# Nanobody recognition of a tail fiber assembly protein

The target is a tail fiber assembly protein from Enterobacteriaceae, or possibly one domain of it.

Target sequence: MNYWFSPKNNAFYPVALKESYEAAGSLPDDIIDVSDDIFIEFSGTPPEGKTRSVGADSMPCWEDLPVESLSKEELKAQARRLRDYLLKPLIK

Starting nanobody (VHH) sequence: QVQLQESGGGLVQAGGSLRLSCAASGSISSIYRSDWDRQAPGKQRELVATISPNGSTHYADSVKGRFTISRDNAKNTVYLQMNSLKPEDTAVYYCNAFVLTSGGALDAYWGQGTQVTVSS

Residues are numbered sequentially along each chain, without an antibody numbering scheme. The target site combines strand residues (Y3, A11, F12, Y13, P14), helix residues (Y21, F39, I40, S43) and loop residues (N2, L17, S26, G44, T45, P46, E48), many of them aromatic or aliphatic.

All structures and effects described here are computed predictions, unverified by experiment. Each candidate changes nanobody residues and is compared with the parent sequence, the best design so far. The starting nanobody cannot be placed reliably on the target, so its contacts are undefined.

## 1. Y32Q/R33W/D35N/A108E

Three changes in CDR1 remove an aromatic ring and two charges and introduce tryptophan, while the fourth adds an acid to CDR3. The combination is predicted to weaken binding. Its placement remains uncertain, so no contact explains the loss.

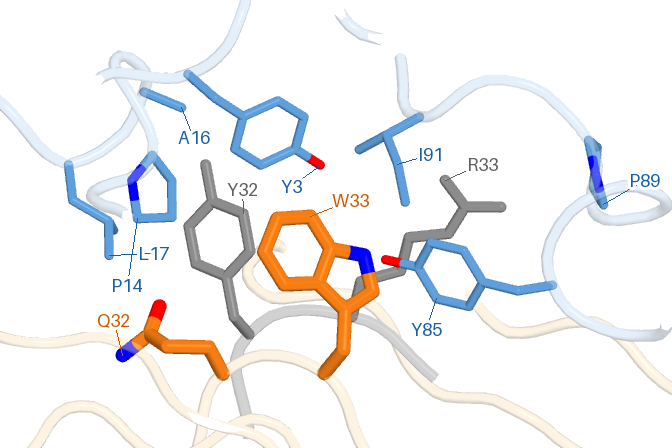
R33W and Y32Q near target Y3, P14, L17 and Y85, with old side chains gray, new ones orange and target residues blue, as in all close-ups. Each close-up shows one of several predicted models, with close polar atoms joined by dashes; the text goes by what most predictions agree on, which may be fewer bonds.

## 2. Y32F/S52D/H58Y/L106F

Y32 in CDR1 loses its hydroxyl, CDR2 gains an acid and a tyrosine, and L106 in CDR3 becomes aromatic. The modelled interaction gets weaker, again without a dependable orientation.

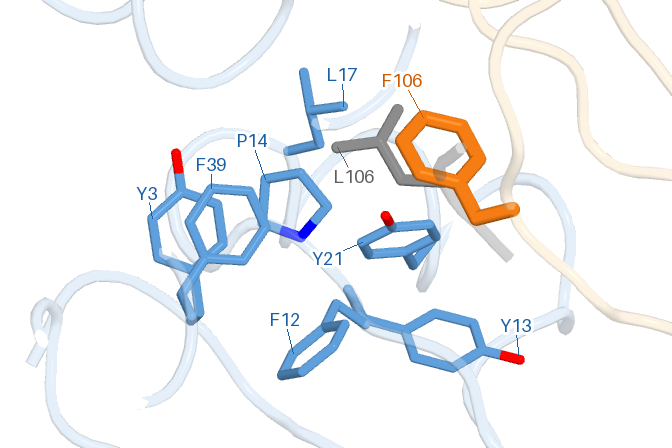
L106F with target Y3, F12, P14 and F39.

## 3. Y32F/H58Y/F98R/D107E

Y32F and H58Y recur, now with two CDR3 changes: a ring becomes arginine and an acid is lengthened. Predicted binding is essentially unchanged. Contacts do emerge, with F32 against target P14 and R98 against target F39, while Y58 and E107 find no lasting partner. The parent sequence is retained.

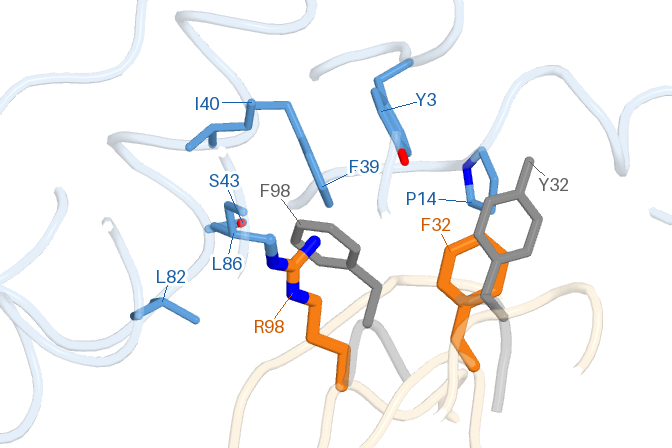
F98R and Y32F with target Y3, P14, F39 and S43.

## 4. Y32L/D35F/L106V/D107Y

Aromatic rings replace aspartates in CDR1 and CDR3, and positions 32 and 106 receive smaller, aliphatic side chains. The modelled interface deteriorates. The added hydrophobic surface does not settle the nanobody in any one position.

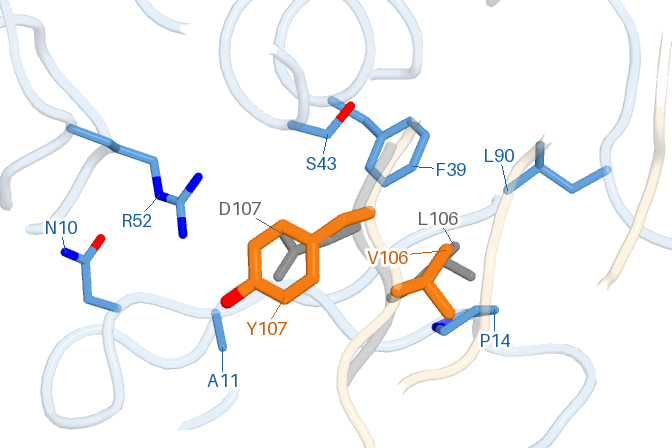
L106V and D107Y with target A11, P14, F39 and R52.

## 5. R33A/T50Y/A105S/D107P

R33 is trimmed, CDR2 gains a tyrosine, and CDR3 acquires a hydroxyl and a proline. These changes are predicted to diminish binding, though the arrangement is too uncertain to show why.

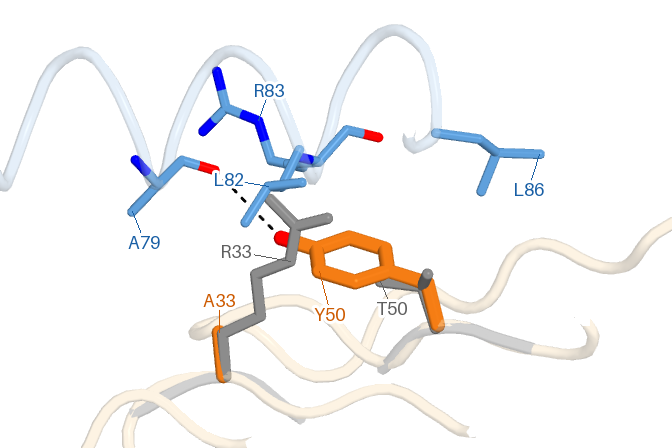
T50Y and R33A near target L82, R83 and L86, with the old binder laid onto the new pose.

## 6. F98E/L100I/G103N/L106H

All four changes lie in CDR3, and two exchange hydrophobic side chains for polar ones. The candidate is predicted to impair binding. A more polar loop may suit this oily site poorly, but there are no reliable contacts to test that idea.

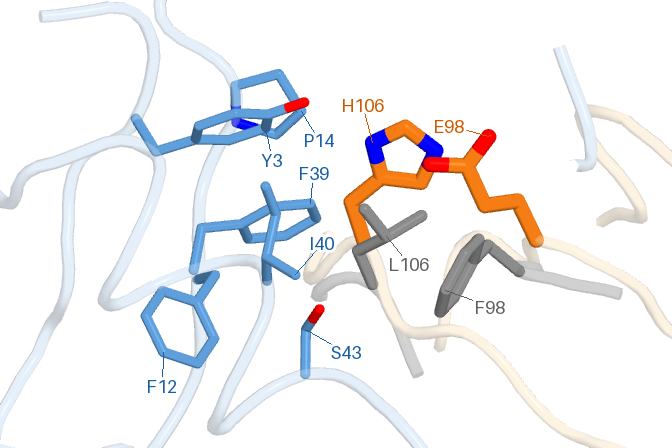
L106H and F98E with target Y3, F12, P14 and F39.

## 7. R33I/F98Y/G104R

CDR1 loses an arginine, while CDR3 gains one along with a hydroxyl. The modelled interaction stays about level and its geometry unresolved, so the starting design remains the parent sequence.

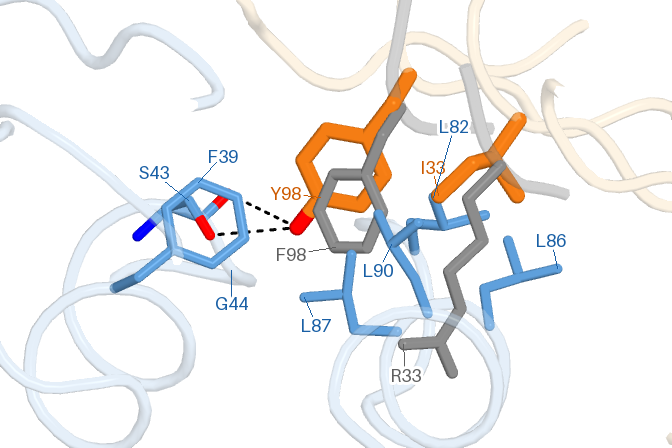
F98Y and R33I with target F39, S43, L86 and L90.

## 8. D107E

This change lengthens an acidic CDR3 side chain by one methylene group. It is predicted to strengthen binding, and the candidate becomes the parent sequence.

The nanobody now has a defined position, with L100 and L106 against the target's hydrophobic patch around P14. E107 itself holds no persistent contact, so its effect may be indirect, perhaps through loop shape. The same change brought no net gain among the others in candidate 3.

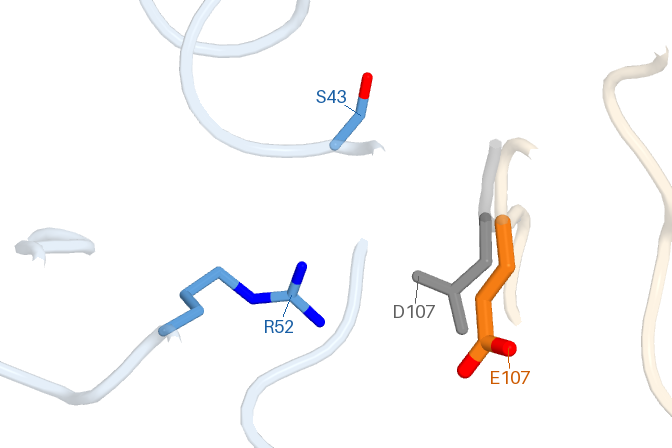
D107E with target S43 and R52.

## 9. R33Q/F98Y/L100P

In the parent sequence, R33 rests against target L90 and hydrogen-bonds to its backbone. F98 meets target F39, Y85, L90 and I91, and L100 covers target P14 and L17. The modelled interface deteriorates sharply, and the defined orientation is lost. Three contacting residues change together, so their shares cannot be separated here.

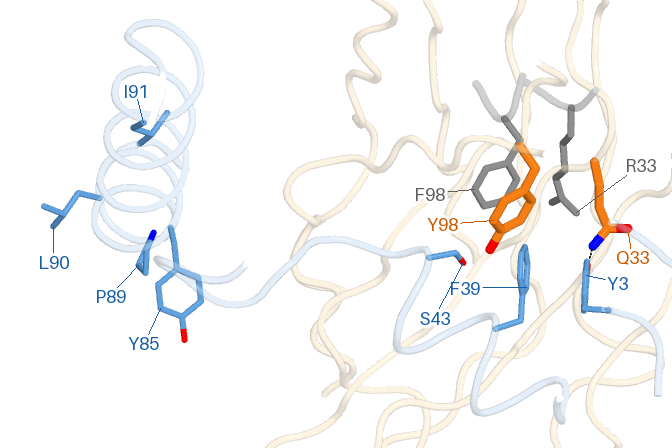
F98Y and R33Q with target F39, Y85, L90 and I91.

## 10. L100P

Proline alone replaces the CDR3 leucine that lies against target P14 and L17. This is predicted to weaken binding greatly, leaving no reliable placement. Proline shortens the hydrophobic reach, removes a backbone NH and restricts the loop, any of which could be responsible. This change could by itself account for the result of candidate 9.

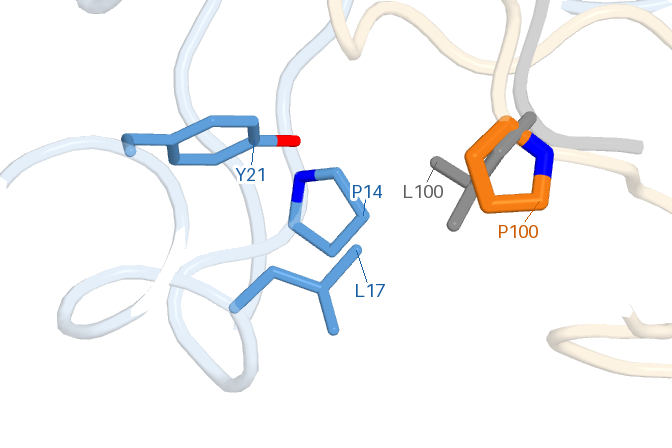
L100P with target P14, L17 and Y21.

## 11. G104A

A methyl group is added to G104 in CDR3, whose backbone hydrogen-bonds to target Y21. The modelled interaction gets weaker, and the orientation becomes uncertain. Alanine keeps the same backbone bonding groups, so the likely difficulty is crowding, or a turn that favors glycine. G104R in candidate 7 had no established arrangement to disturb.

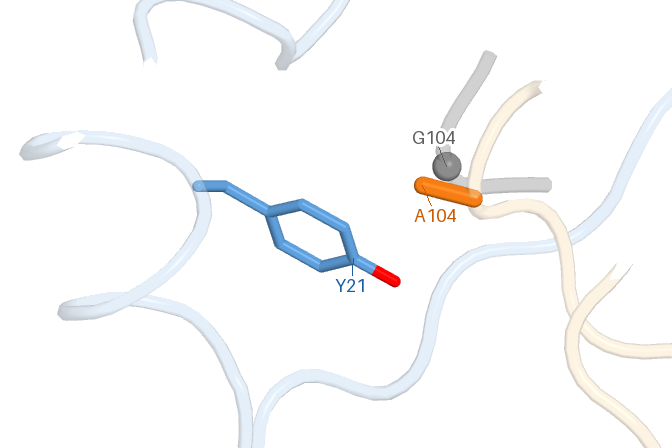
G104A with target Y21.

## 12. R33S/N96M/G103R/L106E

R33 contacts target L90, while N96 only grazes target Y85 and K88, and G103 target Y13 and S26. L106 nestles among target Y3, P14 and F39 and shares a backbone hydrogen bond with target F12. The four changes are predicted to impair binding severely, and no dependable complex remains. A carboxylate in the hydrophobic seat of L106 is a plausible cause, though it is not tested alone.

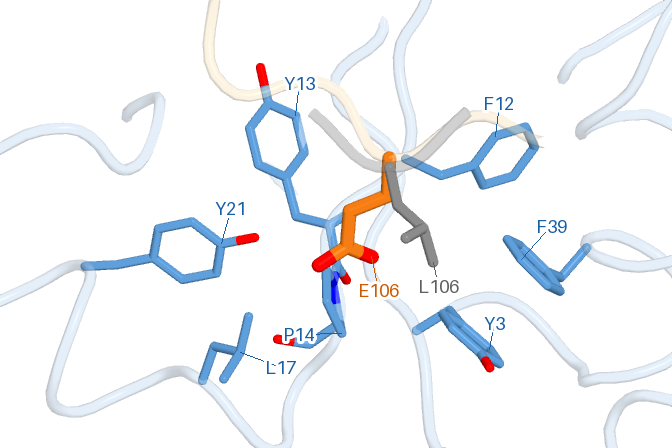
L106E with target Y3, F12, P14 and F39, the variant laid onto the earlier design's pose.

## 13. D35Y/G104S/L106F

Larger residues replace D35, which skims target K88 and L90, G104, bonded to target Y21, and L106, seated beside target P14. The modelled interaction gets much weaker, with no settled geometry. Serine may repeat the difficulty of alanine at 104, and a rigid ring may fit position 106 less well than leucine.

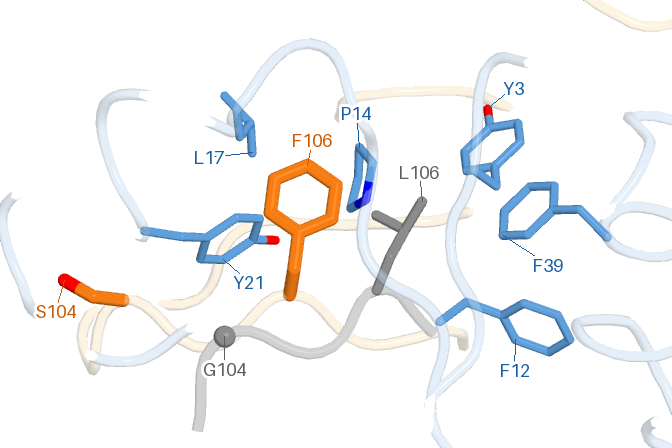
L106F and G104S with target Y3, P14, Y21 and F39.

## 14. Y32R/R33A/N96Q/G103S

Y32 lies against target P14 and L17, R33 engages target L90, and N96 and G103 touch the target only marginally. Replacing them is predicted to diminish binding. The placement becomes unreliable, possibly because a charge now faces a nonpolar patch while position 33 loses its hydrogen bond.

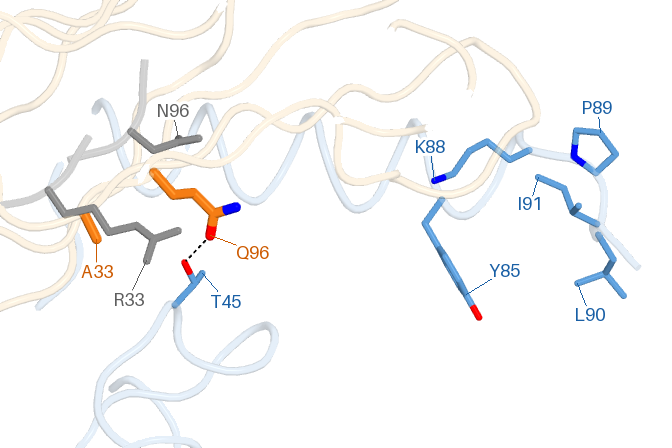
R33A and N96Q with target Y85, K88 and L90.

## 15. Y32R/N96G/G104E

These changes remove the ring beside target P14 and L17, the side chain brushing target Y85 and K88, and the glycine bonded to target Y21. The modelled interface deteriorates markedly and loses its definition. Candidate 11 suggests that the side chain at 104 contributes, and R32 may add to the cost.

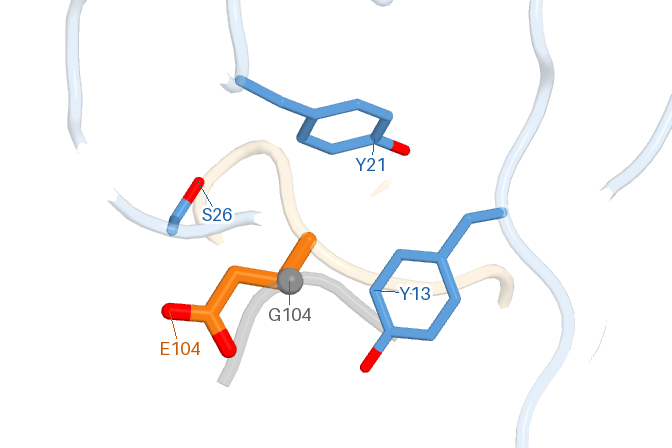
G104E with target Y13, Y21 and S26.

## 16. P53E/F98L/V99I

P53 in CDR2 and V99 in CDR3 have no regular target partners, whereas F98 contacts target F39, Y85, L90 and I91. The changes are predicted to boost binding substantially, and all three enter the parent sequence.

L98 keeps target F39 and gains S43, leaving the C-terminal residues behind. E53 grazes target Y3, and I99 has no lasting contact. Elsewhere, nanobody Y32 gains packing and a hydrogen bond with target Y3, framework W110 moves from target R81 and Y85 to P46, and L100 loses target P14. The smaller leucine may allow a closer fit around F39, but no variant isolates it.

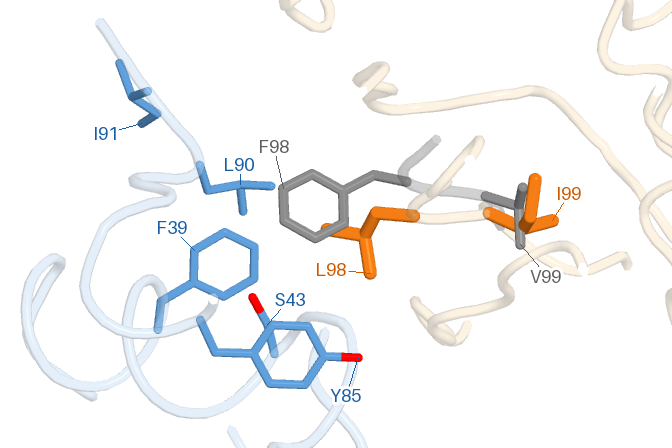
F98L and V99I with target F39, S43, Y85, L90 and I91.

## 17. Y32F/S52L/H58Y/T101G

Y32 contacts target Y3 and P14 and hydrogen-bonds to Y3. S52 and H58 in CDR2 and T101 in CDR3 have no consistent partners. The modelled interaction gets stronger, and all four changes are kept.

The nanobody shifts. F32, unable to keep the hydrogen bond, lies against target P14 and L17. L52 and Y58 close around target I40, while G101 makes no lasting contact. Nanobody R33 also leans on I40 and hydrogen-bonds to its backbone and to target S43. Packing is lost between nanobody A108 and target G44, and between W110 and target T45 and P46.

Covering I40 plausibly outweighs these losses. Y32F and H58Y brought no net gain in candidates 2 and 3, so their value may depend on the surrounding sequence.

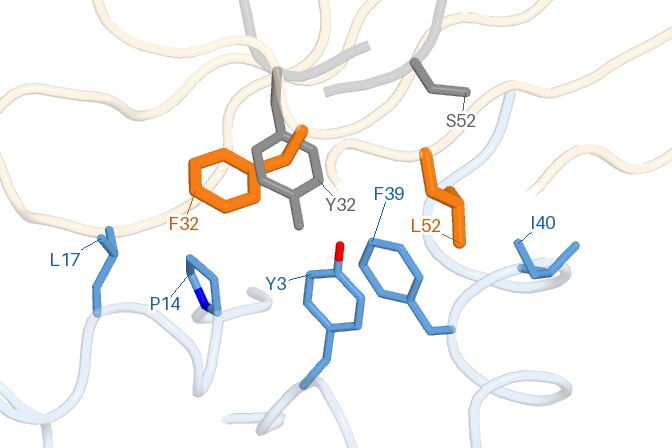
Y32F and S52L with target Y3, P14, L17, F39 and I40.

## What the target favors

Candidate 17 is the best design overall, with a confidently modelled interface and far stronger predicted binding than the start. It carries Y32F/S52L/P53E/H58Y/F98L/V99I/T101G/D107E.

Final sequence: QVQLQESGGGLVQAGGSLRLSCAASGSISSIFRSDWDRQAPGKQRELVATILENGSTYYADSVKGRFTISRDNAKNTVYLQMNSLKPEDTAVYYCNALILGSGGALEAYWGQGTQVTVSS

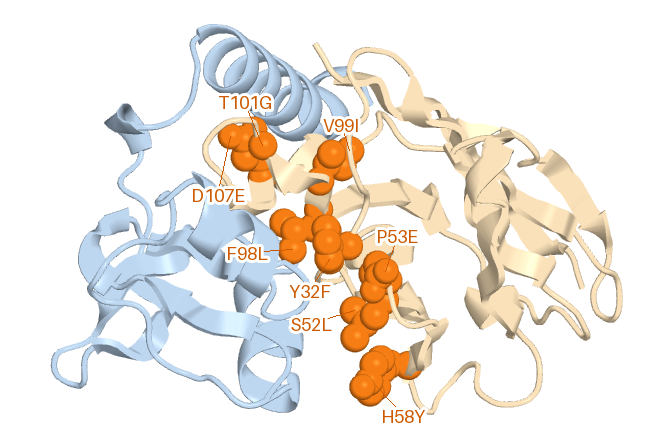
The final complex, with the target pale blue, the nanobody pale orange and side chains that differ from the start as orange spheres.

The predictions favor hydrophobic cover on two neighboring patches. Around target P14, nanobody F32 meets P14 and L17, L100 meets L17, A105 meets Y13, and L106 sits among Y3, F12, P14 and F39. On the helical patch, L98 covers target F39 and S43, while L52 and Y58 cover I40.

Polar contacts complete the fit. Nanobody R33 hydrogen-bonds to target S43 and the backbone of F39 and I40. Nanobody N96 and the framework residues D37 and W110 hydrogen-bond to target T45. The CDR3 backbone bonds to target Y21 through G104 and to target F12 through L106. Glutamate is favored over aspartate at 107, although contacts do not explain why.

The clearest things to avoid are proline at 100 and even a small side chain at 104, each predicted to weaken binding on its own. Evidence from combined changes also argues against putting a charge at 32 or replacing R33 or L106.